Scientist: The target is a Streptomyces ATP-binding protein: MLVRNRRSANWSLEAAVWSPKKACSNVVRQLHDWGYREADQAAGDLTEALVRATVADGGRRVSLHLADQNRQALIVALSHRPGLAVADTAVLAELTSLGAVSCGTDTAEDGRRIWAVLDL

The starting binder is a nanobody: QVQLQESGGGLVQAGGSLRLSCAASGQTSDRTMMGWFRQAPGKEREFVALILLQIGMTYYADSVQGRFTISRDNAETTVYLQMNSLKPEDTAVYYCAAALKYVFYDEEKYDYWGQGTQVTVSS

Where does it sit?

Colleague: Across several target strands and nearby loops, on a surface that includes basic R4, R6 and R7, polar Q69, N70 and Q72, and hydrophobic L74, W115 and V117. All structures here are computed, and outcomes reflect predicted interface scores, not measured affinities. Numbering is sequential along each chain, with no antibody scheme.

Scientist: What does L52W do in the binder's CDR2?

Colleague: L52 only grazes target L74. The mutation is predicted to be strongly deleterious against the parent, meaning the best design so far. No reliable pose emerges, perhaps because tryptophan needs too much room.

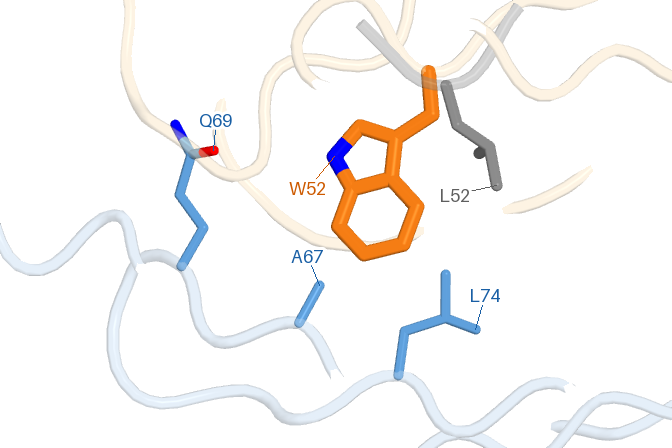
L52W overlaid on the parent's pose near target A67, Q69 and L74, with the old side chain gray, the new one orange and target residues blue. In every panel, a dashed line is a polar contact in that particular model; a bond that most other predictions lack is treated as absent in the text.

Scientist: And T32Q in CDR1?

Colleague: T32 rests against target Q69. This design is far inferior by the score and cannot be placed confidently. The longer glutamine may crowd that spot.

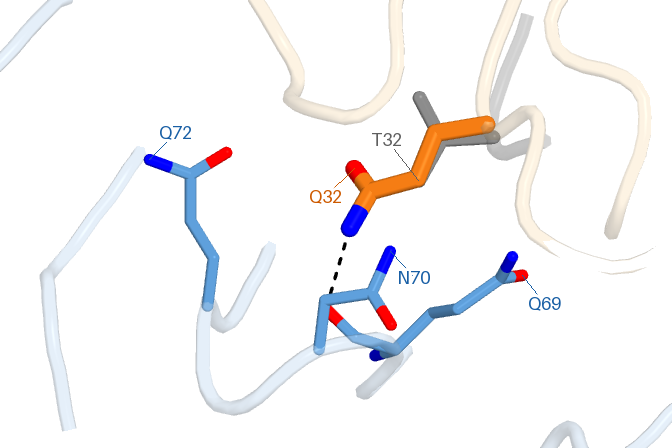
T32Q near target Q69, N70 and Q72.

Scientist: What about Q54S/Y102T?

Colleague: Q54 in CDR2 lies against target R6 and R7, hydrogen-bonding to the R7 backbone. Y102 in CDR3 touches target Q72, L74 and V117, with a backbone hydrogen bond to Q72. The pair is predicted to be strongly deleterious. The pose becomes uncertain, and either shortened side chain could be responsible.

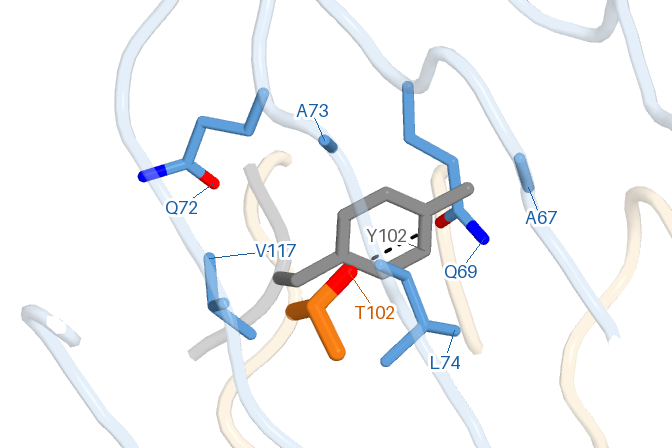
Y102T with target Q72, L74 and V117.

Scientist: How does Y102F/Y105K fare?

Colleague: It changes that same Y102 and another CDR3 tyrosine, which just brushes target W115. The prediction is neutral, so the parent stays. F102 keeps the old contacts and adds target Q69, K105 has no stable partner, and binder M57 reaches target R113. The hydroxyl at 102 seems dispensable, though the two mutations could offset each other.

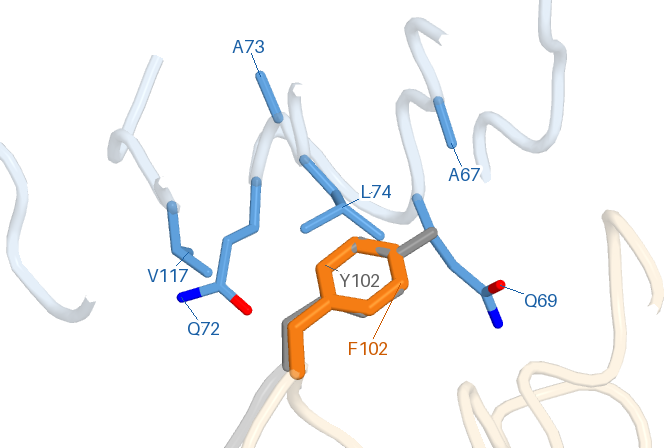
Y102F with target Q69, Q72, L74 and V117.

Scientist: And M57Y in CDR2?

Colleague: M57 nestles against target H65 and V76. Tyrosine is far inferior by the score. No convincing pose is found, suggesting that a rigid ring fits poorly where flexible methionine sits.

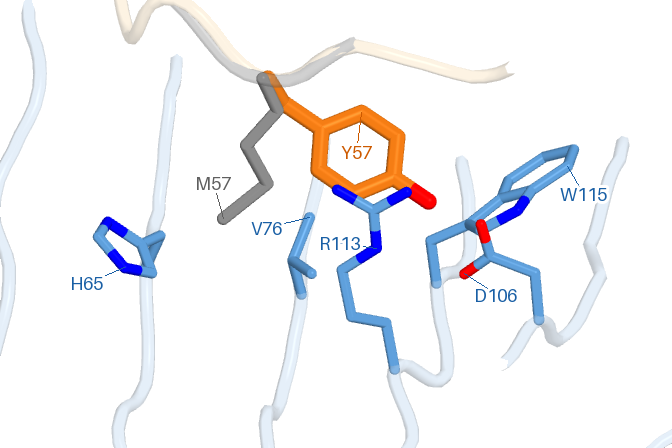
M57Y overlaid on the parent's pose near target H65, V76 and R113.

Scientist: What happens with D30E/Y102D?

Colleague: D30 in CDR1 makes backbone hydrogen bonds to target Q69 and N70, while Y102 covers target Q72, L74 and V117. This is predicted to be strongly deleterious, with no dependable pose. A charge on that hydrophobic patch is a plausible cause, but D30E may contribute.

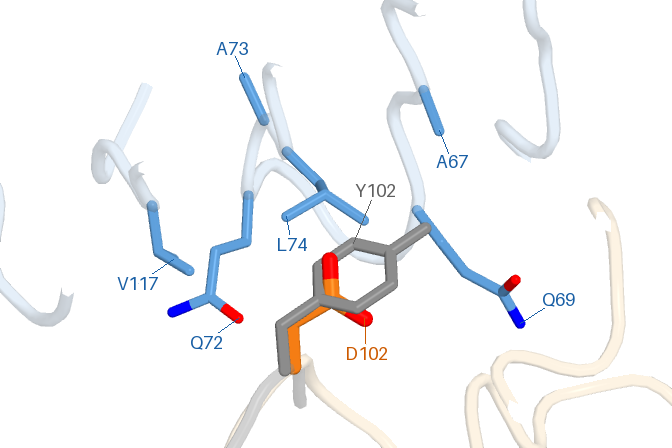
Y102D overlaid on the parent's pose near target Q72, L74 and V117.

Scientist: And S29E/Q54E?

Colleague: S29 in CDR1 touches and hydrogen-bonds to target R4, with a backbone bond to target Q69. Q54 lies along target R6 and R7. The pair is predicted to be beneficial and becomes the parent. E29 keeps the backbone bond but loses R4. E54 packs along target R6, R7 and S8, forming a salt bridge with R6 and a hydrogen bond to S8. That charge pairing may explain the gain, although neither mutation is tested alone.

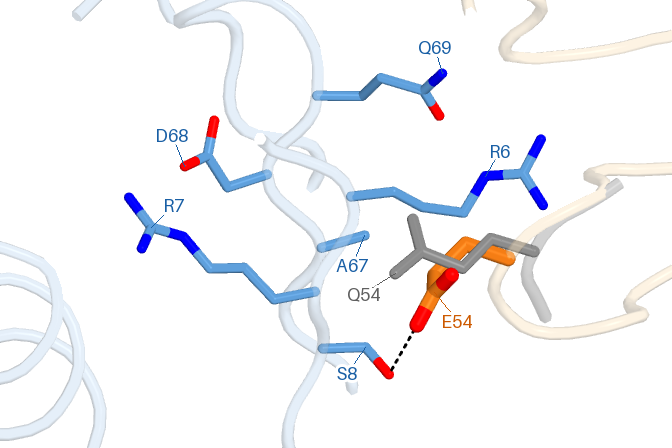
Q54E beside target R6, R7 and S8.

Scientist: What does E54D do?

Colleague: E54 holds those links to target R6, R7 and S8. Aspartate is inferior by the score. It touches target R6 and A67 without the salt bridge or S8 bond, and binder R31 loses its backbone bond to target Q69. The charge is unchanged, so reach probably matters.

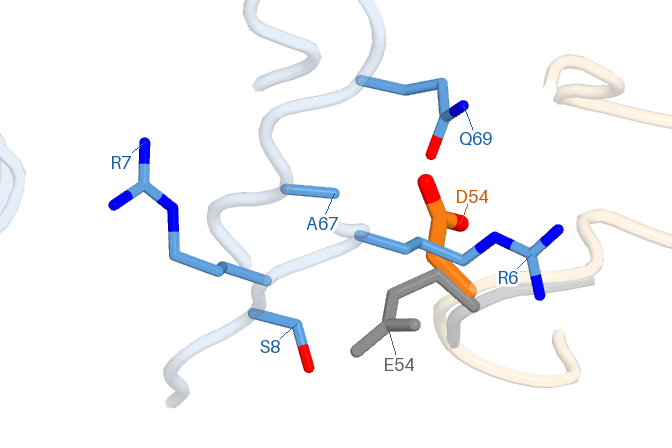
E54D beside target R6, S8 and A67.

Scientist: And Y105L?

Colleague: Y105 makes only glancing contact with target W115. Leucine is predicted to be strongly deleterious. It finds no lasting contact, and binder M57 trades target H65 for R113. These changes hardly explain so large a drop, especially as the design carrying Y105K is neutral.

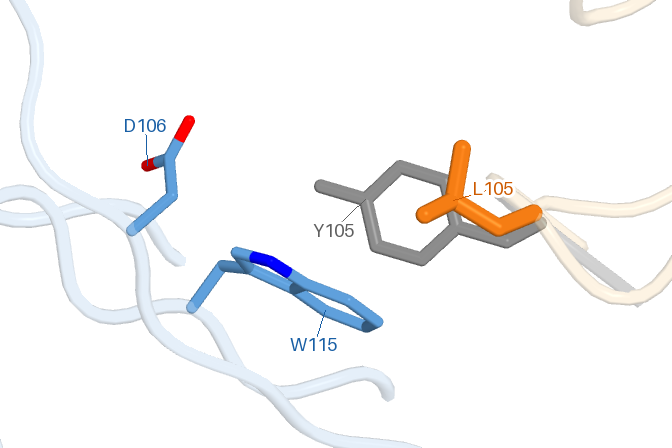
Y105L near target D106 and W115.

Scientist: How about E54D/K101S?

Colleague: E54 bridges to target R6, and K101 in CDR3 leans on target Q72. By the score, this design is far inferior. D54 merely touches R6, S101 scarcely reaches Q72, and backbone bonds from binder E29 and D30 to target Q69 and N70, respectively, disappear. Since E54D alone costs less, K101 probably provides useful support.

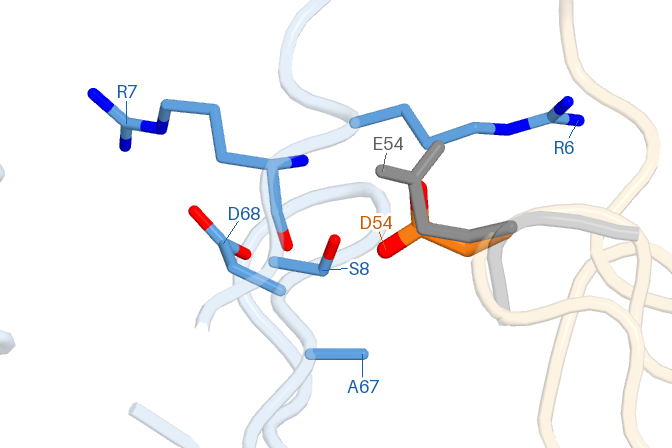
E54D near target R6, R7 and S8.

Scientist: And E29D?

Colleague: E29 bonds to target Q69 through its backbone. The mutation is predicted to be neutral and is not kept. D29 makes the same bond, which presumably depends little on side-chain length.

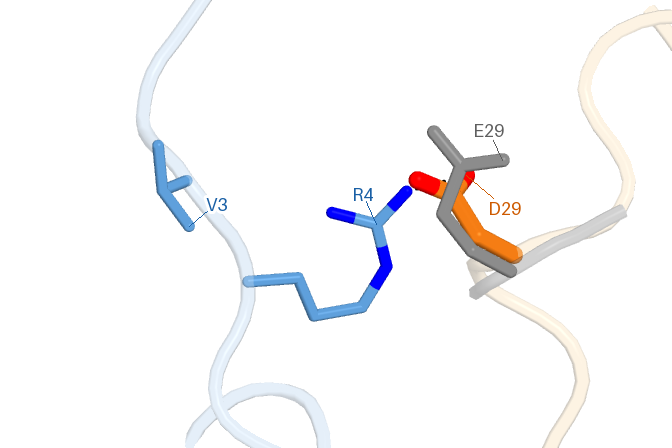
E29D near target V3 and R4.

Scientist: What about D30G/Y105R?

Colleague: D30 has its backbone bonds to target Q69 and N70, and Y105 skims target W115. The design is inferior by the score. G30 retains both bonds, R105 has no steady partner, and binder E29 loses its bond to Q69. Glycine may loosen the loop, but the two effects cannot be separated.

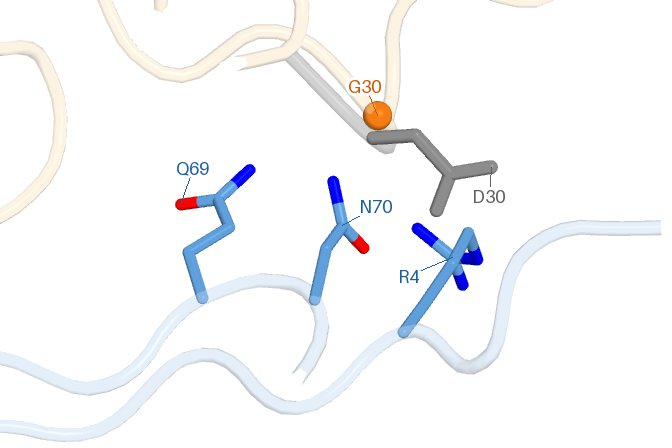
D30G near target R4, Q69 and N70.

Scientist: And Y59F in CDR2?

Colleague: Y59 sits against target D106, R113 and W115. Phenylalanine is superior by the score and is carried forward. It keeps all three contacts, and binder M57 gains one with R113. The ring apparently suffices, though why losing the hydroxyl helps is unclear.

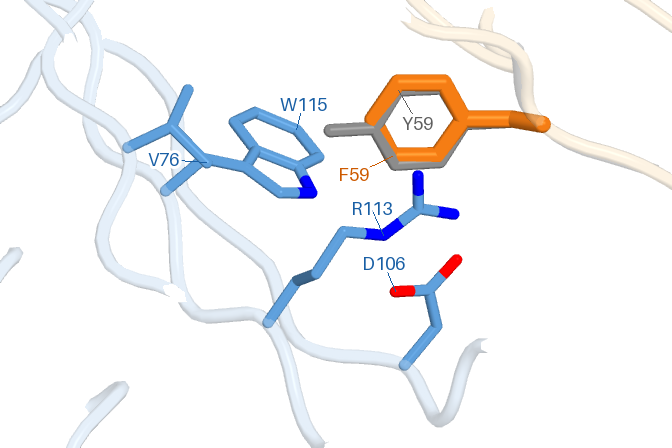
Y59F with target D106, R113 and W115.

Scientist: What does M33N do in CDR1?

Colleague: M33 has no persistent contact with the target. The mutation is predicted to be deleterious. N33 has none either, so contacts offer no explanation; methionine may support the binder's own loops.

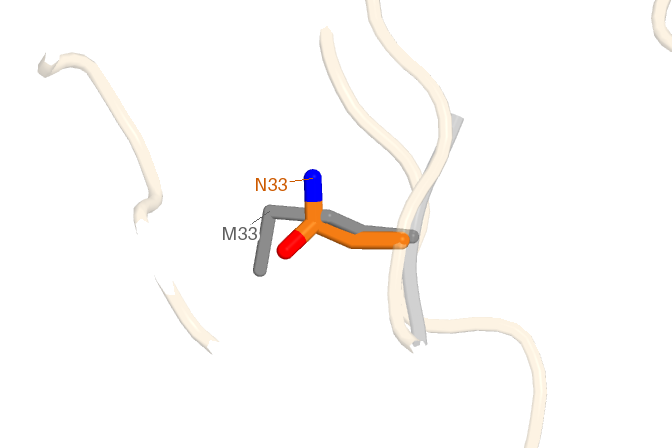
M33N, with no target residue close enough to draw.

Scientist: How does E29F/Y102W fare?

Colleague: In this parent, E29 touches target L2 and bonds to Q69, while Y102 covers target Q72, L74 and V117. The pair is predicted to be beneficial and becomes the parent. F29 keeps its backbone bond and lies against target R4 and R6. W102 loses the backbone bond to Q72 but extends its packing to target A67, D68, Q69 and A73. Binder Y105 also gains a hydrogen bond to target D106. Broader aromatic packing probably helps, at either position or both.

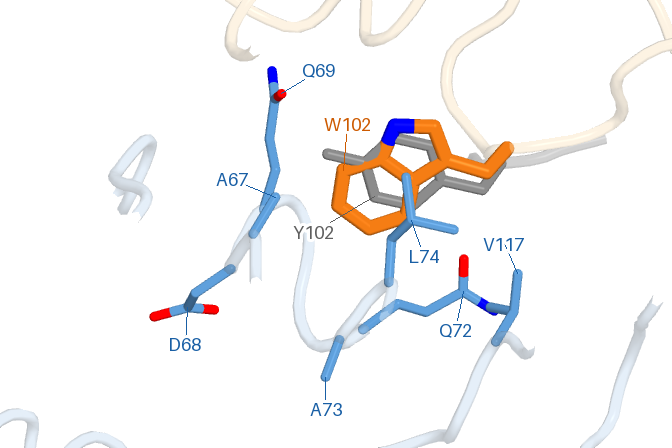
Y102W among target A67, D68, Q69, Q72, A73, L74 and V117.

Scientist: And I55T/Y105H?

Colleague: I55 in CDR2 touches target H65 and A67, while Y105 now bonds to target D106 and rests on W115. This design is inferior by the score. T55 retains only H65, H105 has no stable contact, and binder E54 loses its salt bridge. Reduced contact at either mutated position could be responsible.

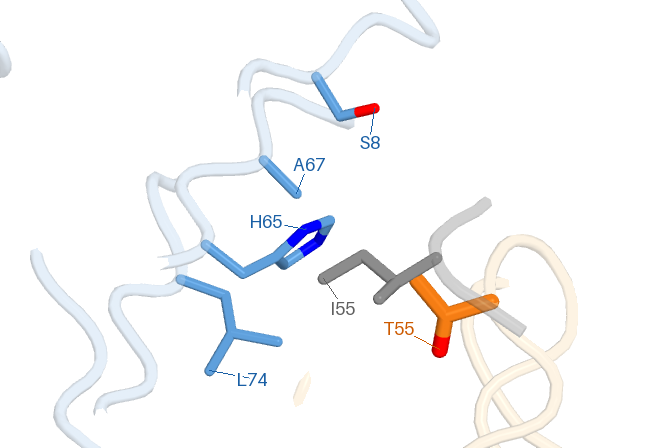
I55T near target H65 and A67.

Scientist: What about W102V?

Colleague: W102 spans the target patch that includes A67, L74 and V117. Valine is predicted to be strongly deleterious. It regains the backbone bond to target Q72 but packs only against V117, and binder F29, D30 and R31 lose their backbone bonds to target Q69. A large ring here may also help seat CDR1.

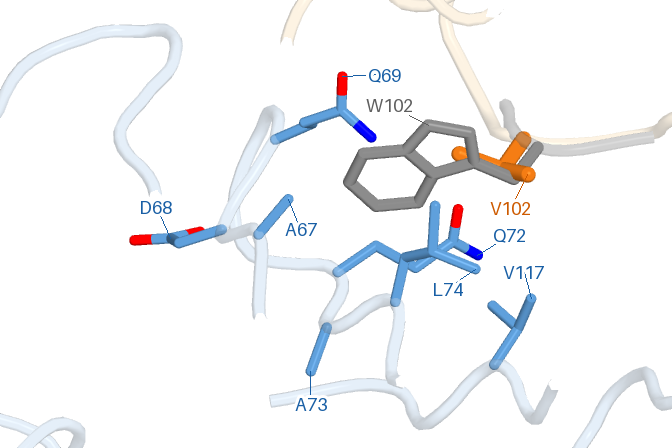
W102V with target Q69, Q72, L74 and V117.

Scientist: Which design is best overall?

Colleague: The one carrying S29F/Q54E/Y59F/Y102W, which is far superior to the start by the score and has a confidently predicted interface: QVQLQESGGGLVQAGGSLRLSCAASGQTFDRTMMGWFRQAPGKEREFVALILLEIGMTFYADSVQGRFTISRDNAETTVYLQMNSLKPEDTAVYYCAAALKWVFYDEEKYDYWGQGTQVTVSS

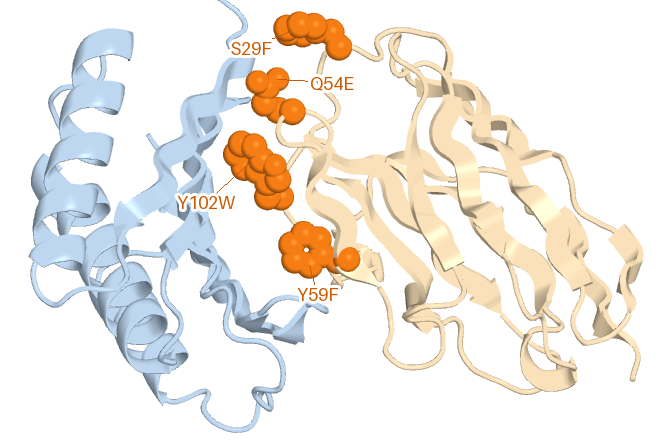
The final complex, with the target pale blue, the binder pale orange and side chains that differ from the start as orange spheres.

Scientist: So what does this target want from a binder?

Colleague: The predictions favor a large aromatic at binder position 102, over target L74 and V117, and glutamate at 54, long enough to engage target R6 and S8. They favor phenylalanine at 59 against target R113 and W115 and, together with W102, phenylalanine at 29 against target R4 and R6. CDR1 backbone bonds to target Q69 and N70 complete the arrangement.

They also favor keeping binder M33, M57, K101 and Y105, and less certainly D30 and I55. They disfavor small or acidic residues at 102, a shorter acid at 54, and the bulkier replacements tried at 32, 52 and 57.